Fitting an antibody to a Streptomyces acyl carrier protein

A protein surface that mixes acidic, basic and oily side chains poses an awkward chemical problem: a partner must cover the nonpolar parts without stranding the charges among them. The helices and loops of this Streptomyces acyl carrier protein present such a surface to an antibody Fv. All structures and outcomes here come from computation, with no experiment behind them.

Target: MRAEAAATIRAFLARRFPDETVEDGQDIFATGLATSLFTMELVRFVERTFGFEVPDRELQMSSFRSIDAMADLVVRMDTASATG

Starting Fv: VH: QVQLVQSGGEVKKPGASVKVSCKASGYNVTILLISWVRQAPGQGLEWMGWINRLDNETNYEQKFQGRVTMTTDTSTGTAYMELRSLTSDDTAVYYCARAIRYDFGGIIGVLMRVWGQGTTVTVSS VL: DIQLTQSPDSLAVSLGERATINCKSSQSLFHEFLQQNLLAWYQQKPGQPPKLLIYWASSRESGVPDRFSGSGSGTDFTLTISSLQAEDVAVYYCQQAFSNPATFGGGTKVDIK

Computed backbone of the complex, before any changes:
């Protein structure tokens, strides 16, 4: 699951930014790669690809900051309820 | 455990409709992408289509176009598949599955990752 | 539409021996952007829903025993059970995730000899 999510997100970024090498841990906001318009595309891509609505508590930079962060988000949404 | 829970089995007469429900259990988030697959007795798996709740986009296999309607209920997070004008050829177990969608360059593929328990629909007089 | 042809239709294998199942696609399943072959394998035990075993031709789903492995690329794919166990009696299906409509192979029934 996590490795699949990372590879899929990596492919999306590589298609969108073909001249860039984005490391899995690289902060895409700090380097200026992610604009506000692209961030909306990224959230939509994650939702449509992995088939879940990103909850409001996860609509923040830390959840989308890197390939690793987004892969972790996908795993959190797929494996456990946030409330018991 | 995360699971998809489907409605119970049904017996229908030819010409009737059936509506099968599918609800995610054990998730705290809304599951948006559900695929439907059926299996006639002793036969293989047949993909029927998928629905994306986020934008209400549907994609139906050509064989079912015009007879199938896939919907969701946003208030309960339940997905539905309705099949109309039933014949005995529609006797099958109907599965829902949480899908992963691959859309790169307009070519859309789907992987079924988590399956519901199945709903037996029997069409007989 | 992408057609998948599985062989054999049925297979009987002694406990602890190797079972090999083939799946052929009518066109390449290699996805240039993912750099992966988008073929999945499912196990369906009697009276149960299908269960995902292998995705992207060779990646094992979480919780799937190591004796299950997938291989192949392009149009030719193989599922291997390295040491058949009693609980592996099932029908196995390949499925292409490359393009809609999603399509399945006809299935391979694996039994104990």
């Amino acid at each position: 699951m996590r490795a699949e999510a990372a590879a899929t997100i990596r492919a999306f970024l590589a298609r969108r930014f073909p001249d860039e090498t984005v490391e899995d841990g690289q902060d895409i906001f700090a380097t200026g790669l992610a604009t506000s318009l692209f961030t909306m595309e990224l959230v939509r891509f994650v939702e449509r690809t992995f088939g879940f609505e990103v909850p409001d508590r996860e609509l923040q930079m830390s959840s989308f900051r890197s390939i690793d962060a987004m892969a972790d988000l996908v795993v959190r949404m797929d494996t456990a309820s946030a409330t018991g | 455990q995360v699971q998809l829970v489907q409605s119970g089995g049904e017996v229908k007469k030819p010409g009737a409709s059936v509506k099968v429900s599918c609800k995610a259990s054990g998730y705290n988030v809304t599951i948006l992408l559900i695929s439907w697959v059926r299996q006639a007795p002793g036969q293989g798996l047949e993909w029927m289509g998928w629905i994306n709740r986020l934008d209400n986009e549907t994609n139906y296999e050509q064989k079912f176009q015009g007879r199938v309607t896939m919907t969701t209920d946003t208030s309960t997070g339940t997905a539905y598949m309705e099949l109309r004008s039933l014949t005995s050829d529609d006797t099958a177990v109907y599965y829902c599955a949480r899908a992963i969608r691959y859309d790169f360059g307009g070519i859309i593929g789907v992987l079924m990752r988590v399956w519901g328990q199945g709903t037996t629909v029997t069409v007989s007089s | 539409d992408i057609q998948l042809t599985q062989s054999p239709d049925s297979l009987a294998v002694s406990l602890g021996e190797r079972a090999t199942i083939n799946c052929k696609s009518s066109q390449s399943l290699f996805h240039e952007f993912l750099q992966q072959n988008l073929l999945a394998w499912y196990q369906q035990k009697p009276g149960q829903p299908p269960k995902l075993l292998i995705y992207w031709a060779s990646s094992r789903e979480s919780g799937v025993p190591d004796r299950f492995s997938g291989s192949g690329s392009g149009t030719d794919f193989t599922l291997t059970i390295s040491s058949l166990q009693a609980e592996d009696v099932a029908v196995y299906y390949c499925q292409q995730a490359f393009s809609n409509p999603a399509t399945f192979g006809g299935g391979t029934k694996v039994d104990i000899k």

HC and LC mark the antibody's heavy and light chains, each numbered sequentially, and residues without either label belong to the target. Each design is built on and compared with the current lead, initially the starting Fv, for which no reliable docking arrangement emerges.

HC Y102W + HC L111Y is expected to be a weaker binder than the start. Both edits enlarge side chains in CDR-H3, but neither version docks convincingly, so no contact accounts for the decline.

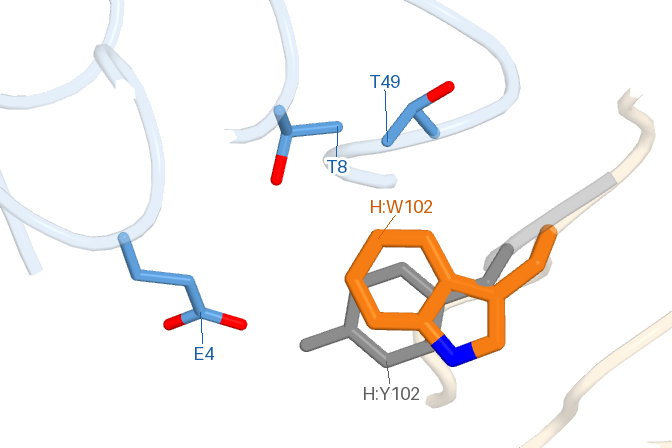
HC Y102W near target Glu4, Thr8 and Thr49, with the old side chain gray, the new one orange and target residues blue. Dashes in these pictures mark polar contacts in a single prediction; the discussion ignores those that don't recur across predictions.

HC T30N also weakens predicted binding. An amide replaces a small, branched alcohol in CDR-H1, and the placement of the Fv remains too uncertain to say why that hurts.

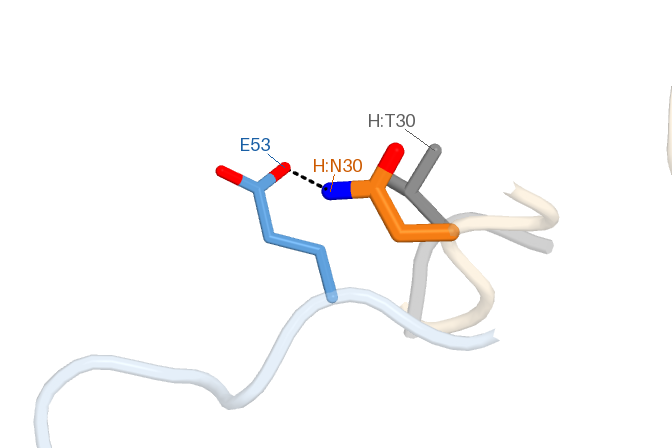
HC T30N beside target Glu53.

With HC I100L + HC G105T, a weaker binder is again expected. These CDR-H3 edits move a side-chain branch and remove a flexible glycine, without settling the complex.

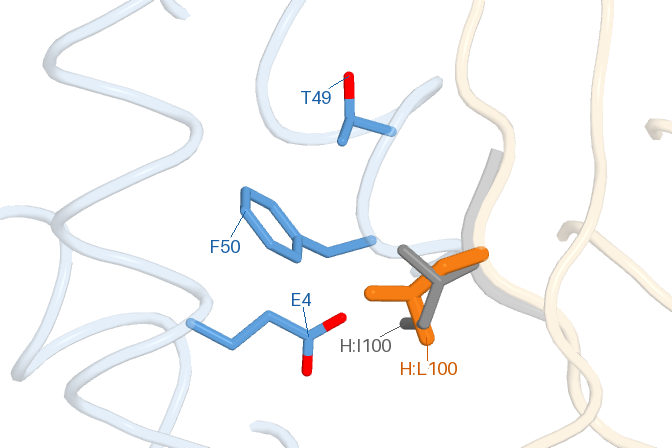
HC I100L with target Glu4, Thr49 and Phe50.

HC D103Y lowers the expected affinity as well. It trades a CDR-H3 carboxylate for an aromatic ring, but there is still no dependable interface to interpret.

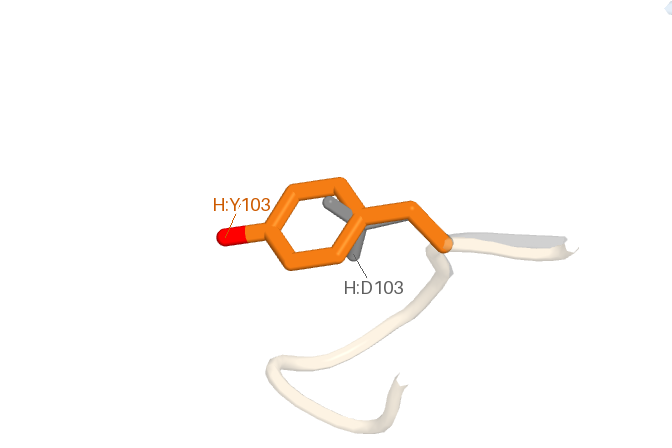
HC D103Y, with the old binder laid onto the new pose and no target residue close enough to draw.

HC N28T + LC F33D is expected to be a much stronger binder and becomes the current lead. A defined complex now appears, in which HC Thr28 of CDR-H1 rests against Ser81 and LC Asp33 of CDR-L1 forms a salt bridge with Arg15. Pairing an acid with that arginine plausibly helps fix the orientation, although the contributions of the edits cannot be separated.

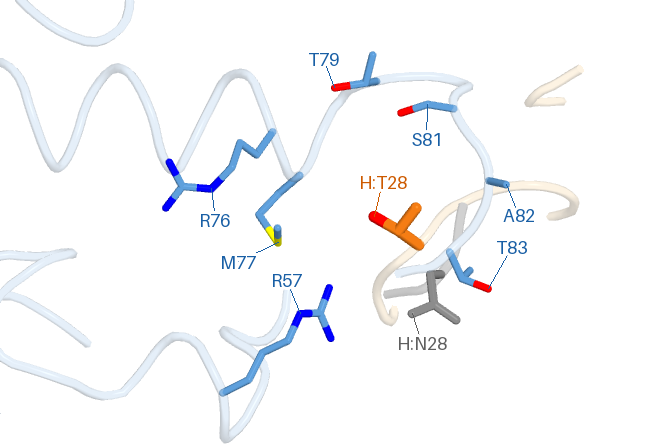
HC N28T among target residues including Met77, Thr79, Ser81 and Ala82.

HC L32P gives a much weaker predicted binder. In the current lead, HC Leu32 of CDR-H1 lies against Gly51, Phe52 and Glu53 and makes a backbone-to-backbone hydrogen bond with Gly51. Proline lacks an amide hydrogen and restricts the backbone, either of which could explain why the complex no longer docks reliably.

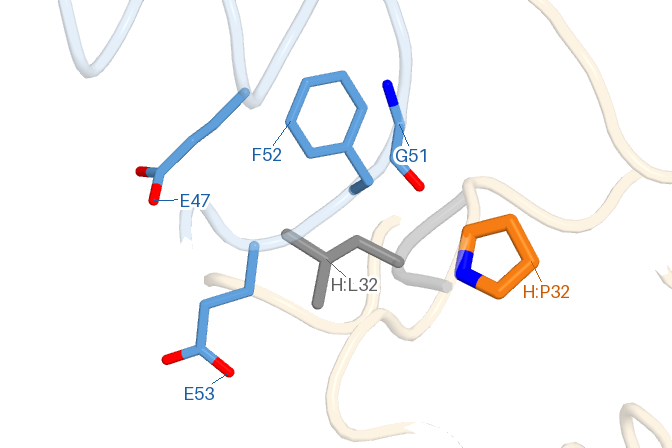
HC L32P laid onto the earlier design's pose, near target Glu47, Gly51, Phe52 and Glu53.

For HC L32F + HC R101W, expected binding falls sharply. HC Phe32 keeps the leucine's contacts. In CDR-H3, HC Trp101 preserves a backbone hydrogen bond with Thr49 and packs against Arg48, removing the close approach of like charges. These changes look harmless, but HC Val29 loses touch with Pro55, suggesting that the added bulk disturbs the fit nearby.

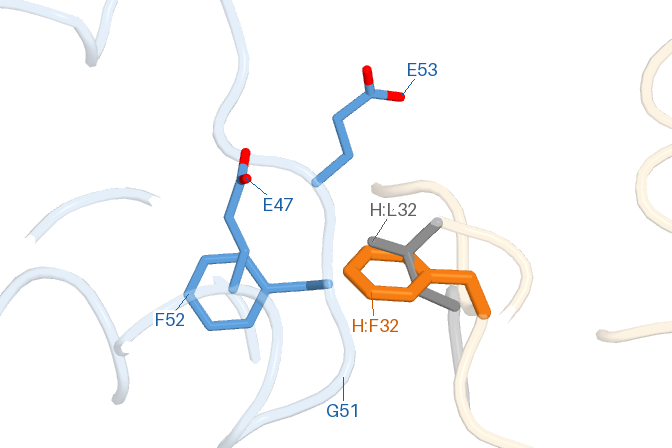
HC L32F against target Glu47, Gly51, Phe52 and Glu53.

HC D103Y, now on a lead with a defined interface, is expected to bind more weakly. Neither side chain holds a steady contact with the target. The losses lie in CDR-H2: HC Leu54 leaves Glu47, and the salt bridges from HC Asp55 to Arg44 and HC Glu57 to Arg48 disappear. The aspartate may therefore matter indirectly, through loop shape or positioning.

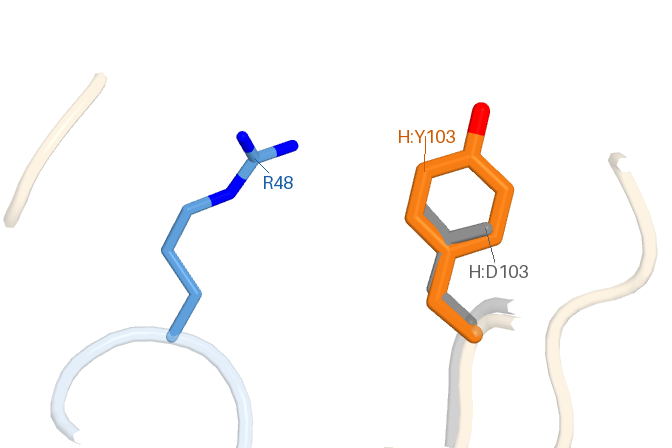
HC D103Y near target Arg48.

A weaker binder is also expected from HC L32S + LC D33Y. HC Ser32 retains the backbone bond and adds hydrogen bonds to the main chain of Gly51 and Phe52, but gives up the leucine's packing. LC Tyr33 leans on Arg15 in place of the salt bridge. Although HC Leu54 gains contact with Glu53, the new interactions apparently do not repay the lost ones.

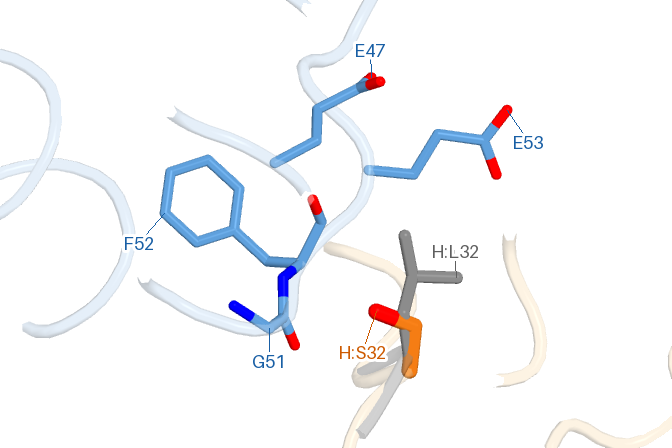
HC L32S with target Glu47, Gly51, Phe52 and Glu53.

HC R98I + LC Y55R is expected to be a far weaker binder, with no trustworthy docking. HC Arg98, at the base of CDR-H3, had paired with Asp78 and hydrogen-bonded to the Phe50 backbone, and isoleucine can do neither. The framework residue LC Tyr55 had packed on Glu4 and bonded to the Met1 backbone. Either loss could be responsible.

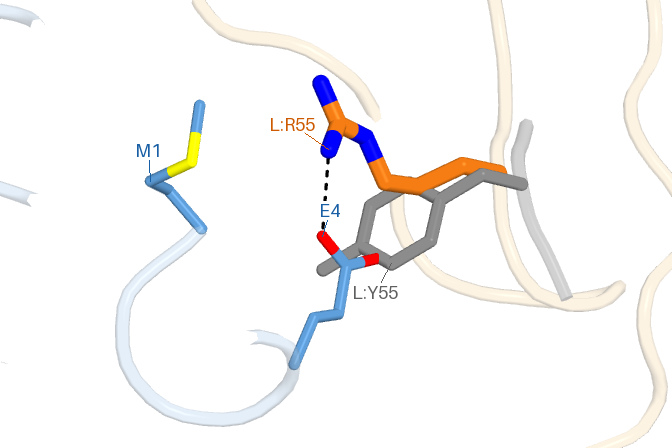
LC Y55R near target Met1 and Glu4.

HC Y102V by itself greatly reduces predicted affinity and leaves the complex unresolved. HC Tyr102 hydrogen-bonds to Glu4, whereas valine is short and has no side-chain donor. The tyrosine's reach and hydroxyl probably help anchor CDR-H3.

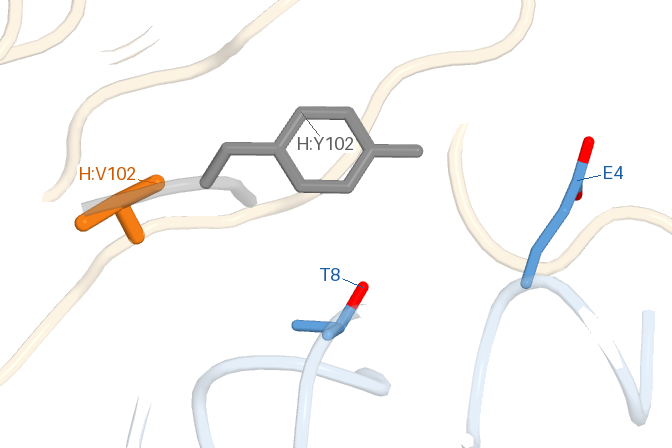
HC Y102V near target Glu4 and Thr8.

HC L54Y + LC Y55F is expected to bind about as well as the current lead, which stays in place. HC Tyr54 keeps the packing on Glu47, adds a hydrogen bond to it and reaches Arg44. LC Phe55 still covers Glu4 but loses the bond to Met1. Both edits may be neutral, or a gain may offset a loss.

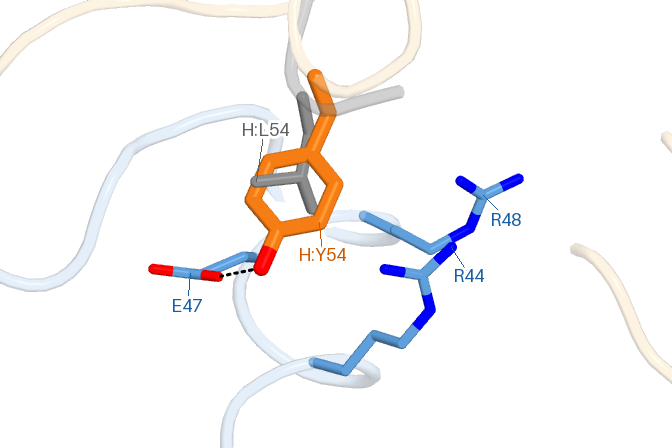
HC L54Y with target Arg44, Glu47 and Arg48.

HC L32P + HC Y102R yields a much weaker predicted binder that lacks a stable placement. Both the leucine's grip around Gly51 and the tyrosine's bond to Glu4 are given up. Arginine could in principle pair with Glu4, but the proline alone is so disruptive that this design says little about that possibility.

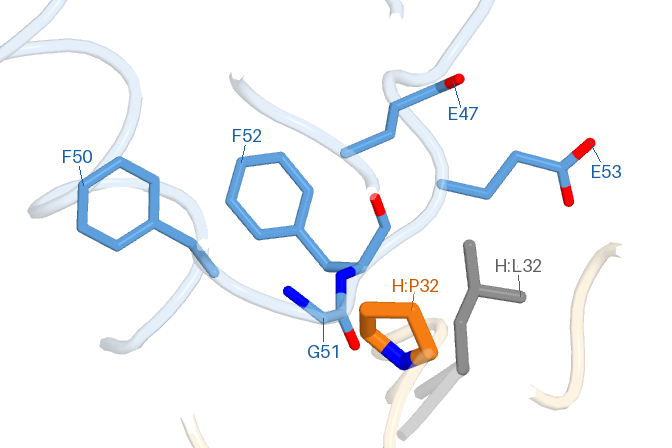
HC L32P laid onto the earlier design's pose, beside target Glu47 and Phe50 through Glu53.

HC I100T is expected to be a stronger binder and takes over as the current lead. The isoleucine touched Thr49 and Phe50, while the smaller, more polar threonine touches only Thr49. Elsewhere, HC Val2 gains Ser81, HC Thr30 hydrogen-bonds to Glu53, and HC Leu32 reaches Glu47. In exchange, HC Leu54 leaves Glu47, HC Asp55 loses its bridge to Arg44, and HC Arg98 loses its bond to Phe50. Trimming this CDR-H3 side chain seems to let CDR-H1 settle more closely.

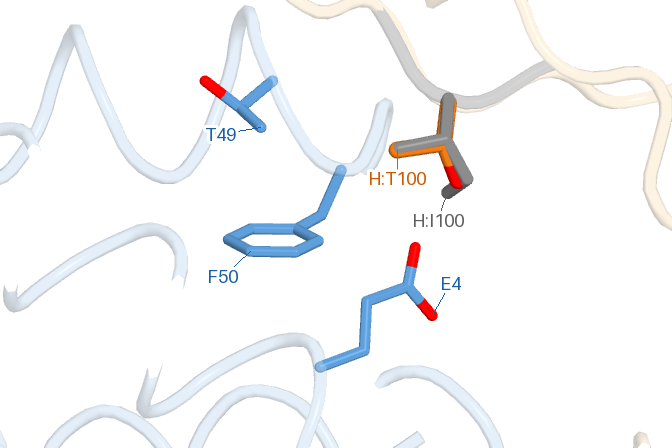
HC I100T with target Glu4, Thr49 and Phe50.

Expected binding weakens with HC R101M + HC D103Y. HC Met101 keeps the backbone bond to Thr49 and replaces the like-charge encounter with packing on Arg48. HC Tyr103 only grazes Arg48, and HC Thr28 picks up Ala82. These contacts do not explain the decline, but HC D103Y has been unfavorable alone, so the methionine need not be at fault.

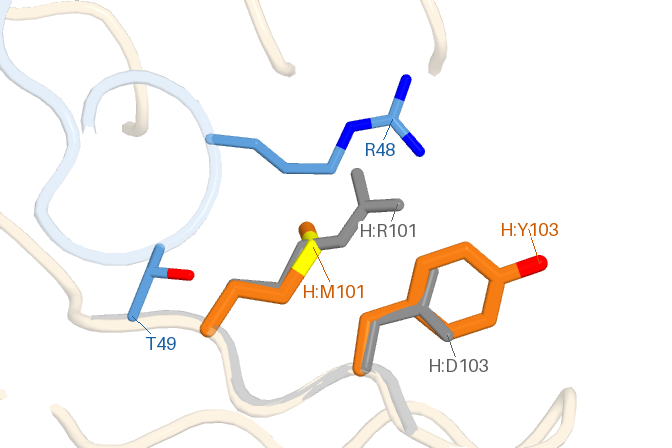
HC R101M + HC D103Y near target Arg48 and Thr49.

HC D103Y + HC F104L is expected to be a much weaker binder. HC Phe104 of CDR-H3 spans Thr8, Ala11, Phe12 and Phe45, a largely nonpolar helical patch. Leucine holds the phenylalanines but loses Thr8 and Ala11, and HC Tyr103 merely brushes Phe45. Poorer coverage of the patch probably adds to the cost of replacing the aspartate.

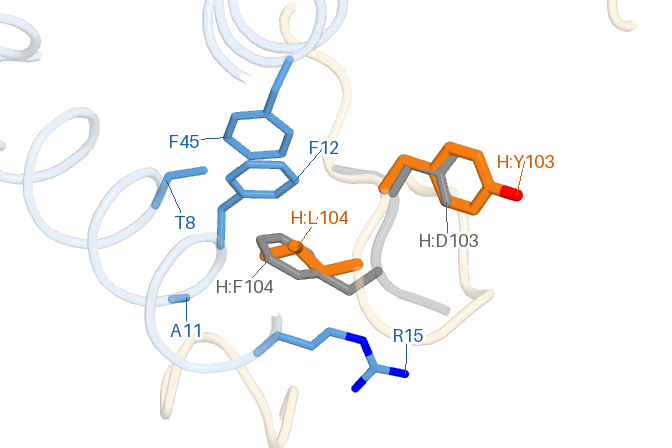
HC F104L + HC D103Y with target Thr8, Ala11, Phe12, Arg15 and Phe45.

LC Y55K sharply lowers predicted affinity, and the docking becomes uncertain. Lysine might seem a natural partner for Glu4, but it removes the ring that packs there. Since phenylalanine was tolerated in a paired edit and neither design with a basic residue here docks reliably, the flat aromatic surface appears more useful than a complementary charge.

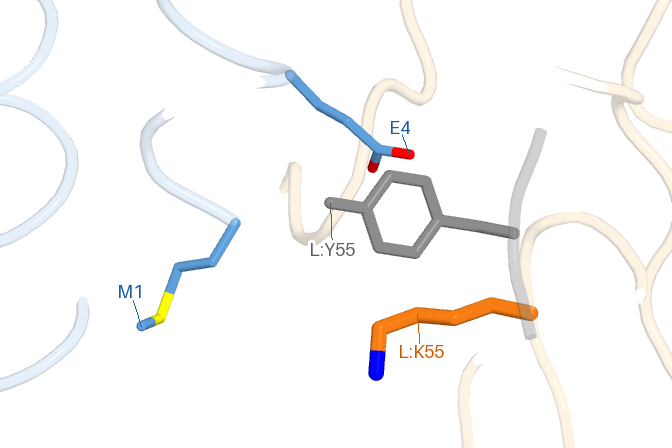
LC Y55K near target Met1 and Glu4.

HC L32P + HC F104L is likewise expected to bind far more weakly, without a credible pose. It alters both the leucine that lies along Glu47 and Gly51 through Glu53 and the ring that covers the nonpolar patch. Proline already had this effect alone on an earlier lead, so the share due to HC Leu104 is unknown.

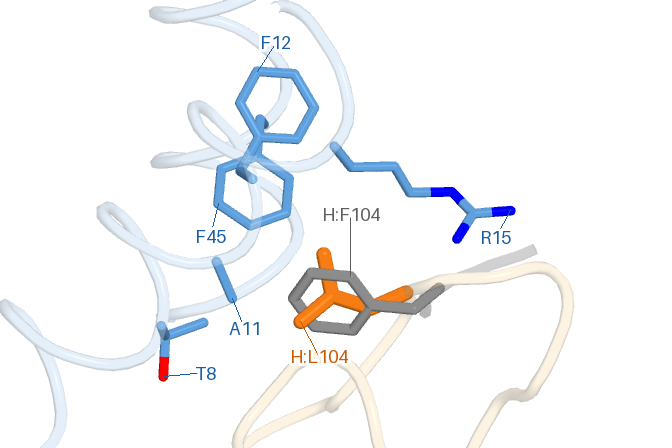
HC F104L near target Thr8, Ala11, Phe12, Arg15 and Phe45.

The best design overall carries HC N28T + HC I100T + LC F33D. It has a confidently modelled interface and is expected to be a much stronger binder than the start.

Final Fv: VH: QVQLVQSGGEVKKPGASVKVSCKASGYTVTILLISWVRQAPGQGLEWMGWINRLDNETNYEQKFQGRVTMTTDTSTGTAYMELRSLTSDDTAVYYCARATRYDFGGIIGVLMRVWGQGTTVTVSS VL: DIQLTQSPDSLAVSLGERATINCKSSQSLFHEDLQQNLLAWYQQKPGQPPKLLIYWASSRESGVPDRFSGSGSGTDFTLTISSLQAEDVAVYYCQQAFSNPATFGGGTKVDIK

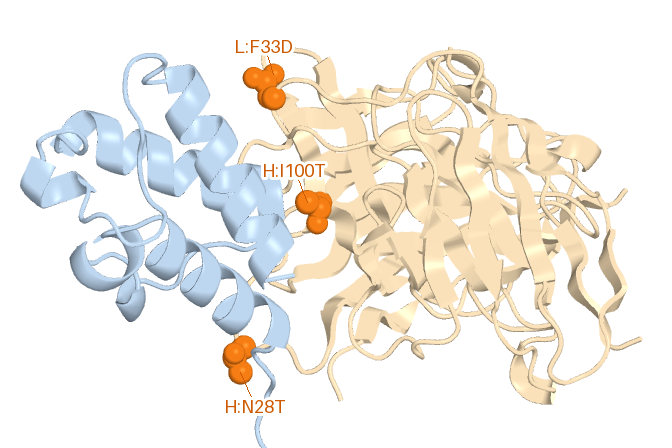
The whole final complex, with the target pale blue, the binder pale orange and side chains that differ from the start as orange spheres.

The predictions favor a binder that follows the target loop from Gly51 to Pro55 with CDR-H1. HC Leu32 supplies nonpolar packing and a backbone bond, HC Thr30 bonds to Glu53, and HC Tyr27, HC Val29 and HC Ile31 gather on Phe52. Small threonines suit HC position 28, against Ala80, and HC position 100, against Thr49. Aromatic rings suit the helices, with HC Phe104 on the Phe12 and Phe45 patch, HC Tyr102 bonding to Glu4, and LC Tyr55 and LC Trp56 packing on that same glutamate.

Opposite charges complete the modelled interface: LC Asp33 meets Arg15, HC Asp55 and HC Glu57 meet Arg48, HC Arg98 meets Asp78, and HC Arg113 meets Glu4. The clearest edits to avoid, each unfavorable on its own in the predictions, are proline at HC position 32, valine at HC position 102, lysine at LC position 55, and tyrosine in place of HC Asp103, even though that aspartate has no steady contact with the target.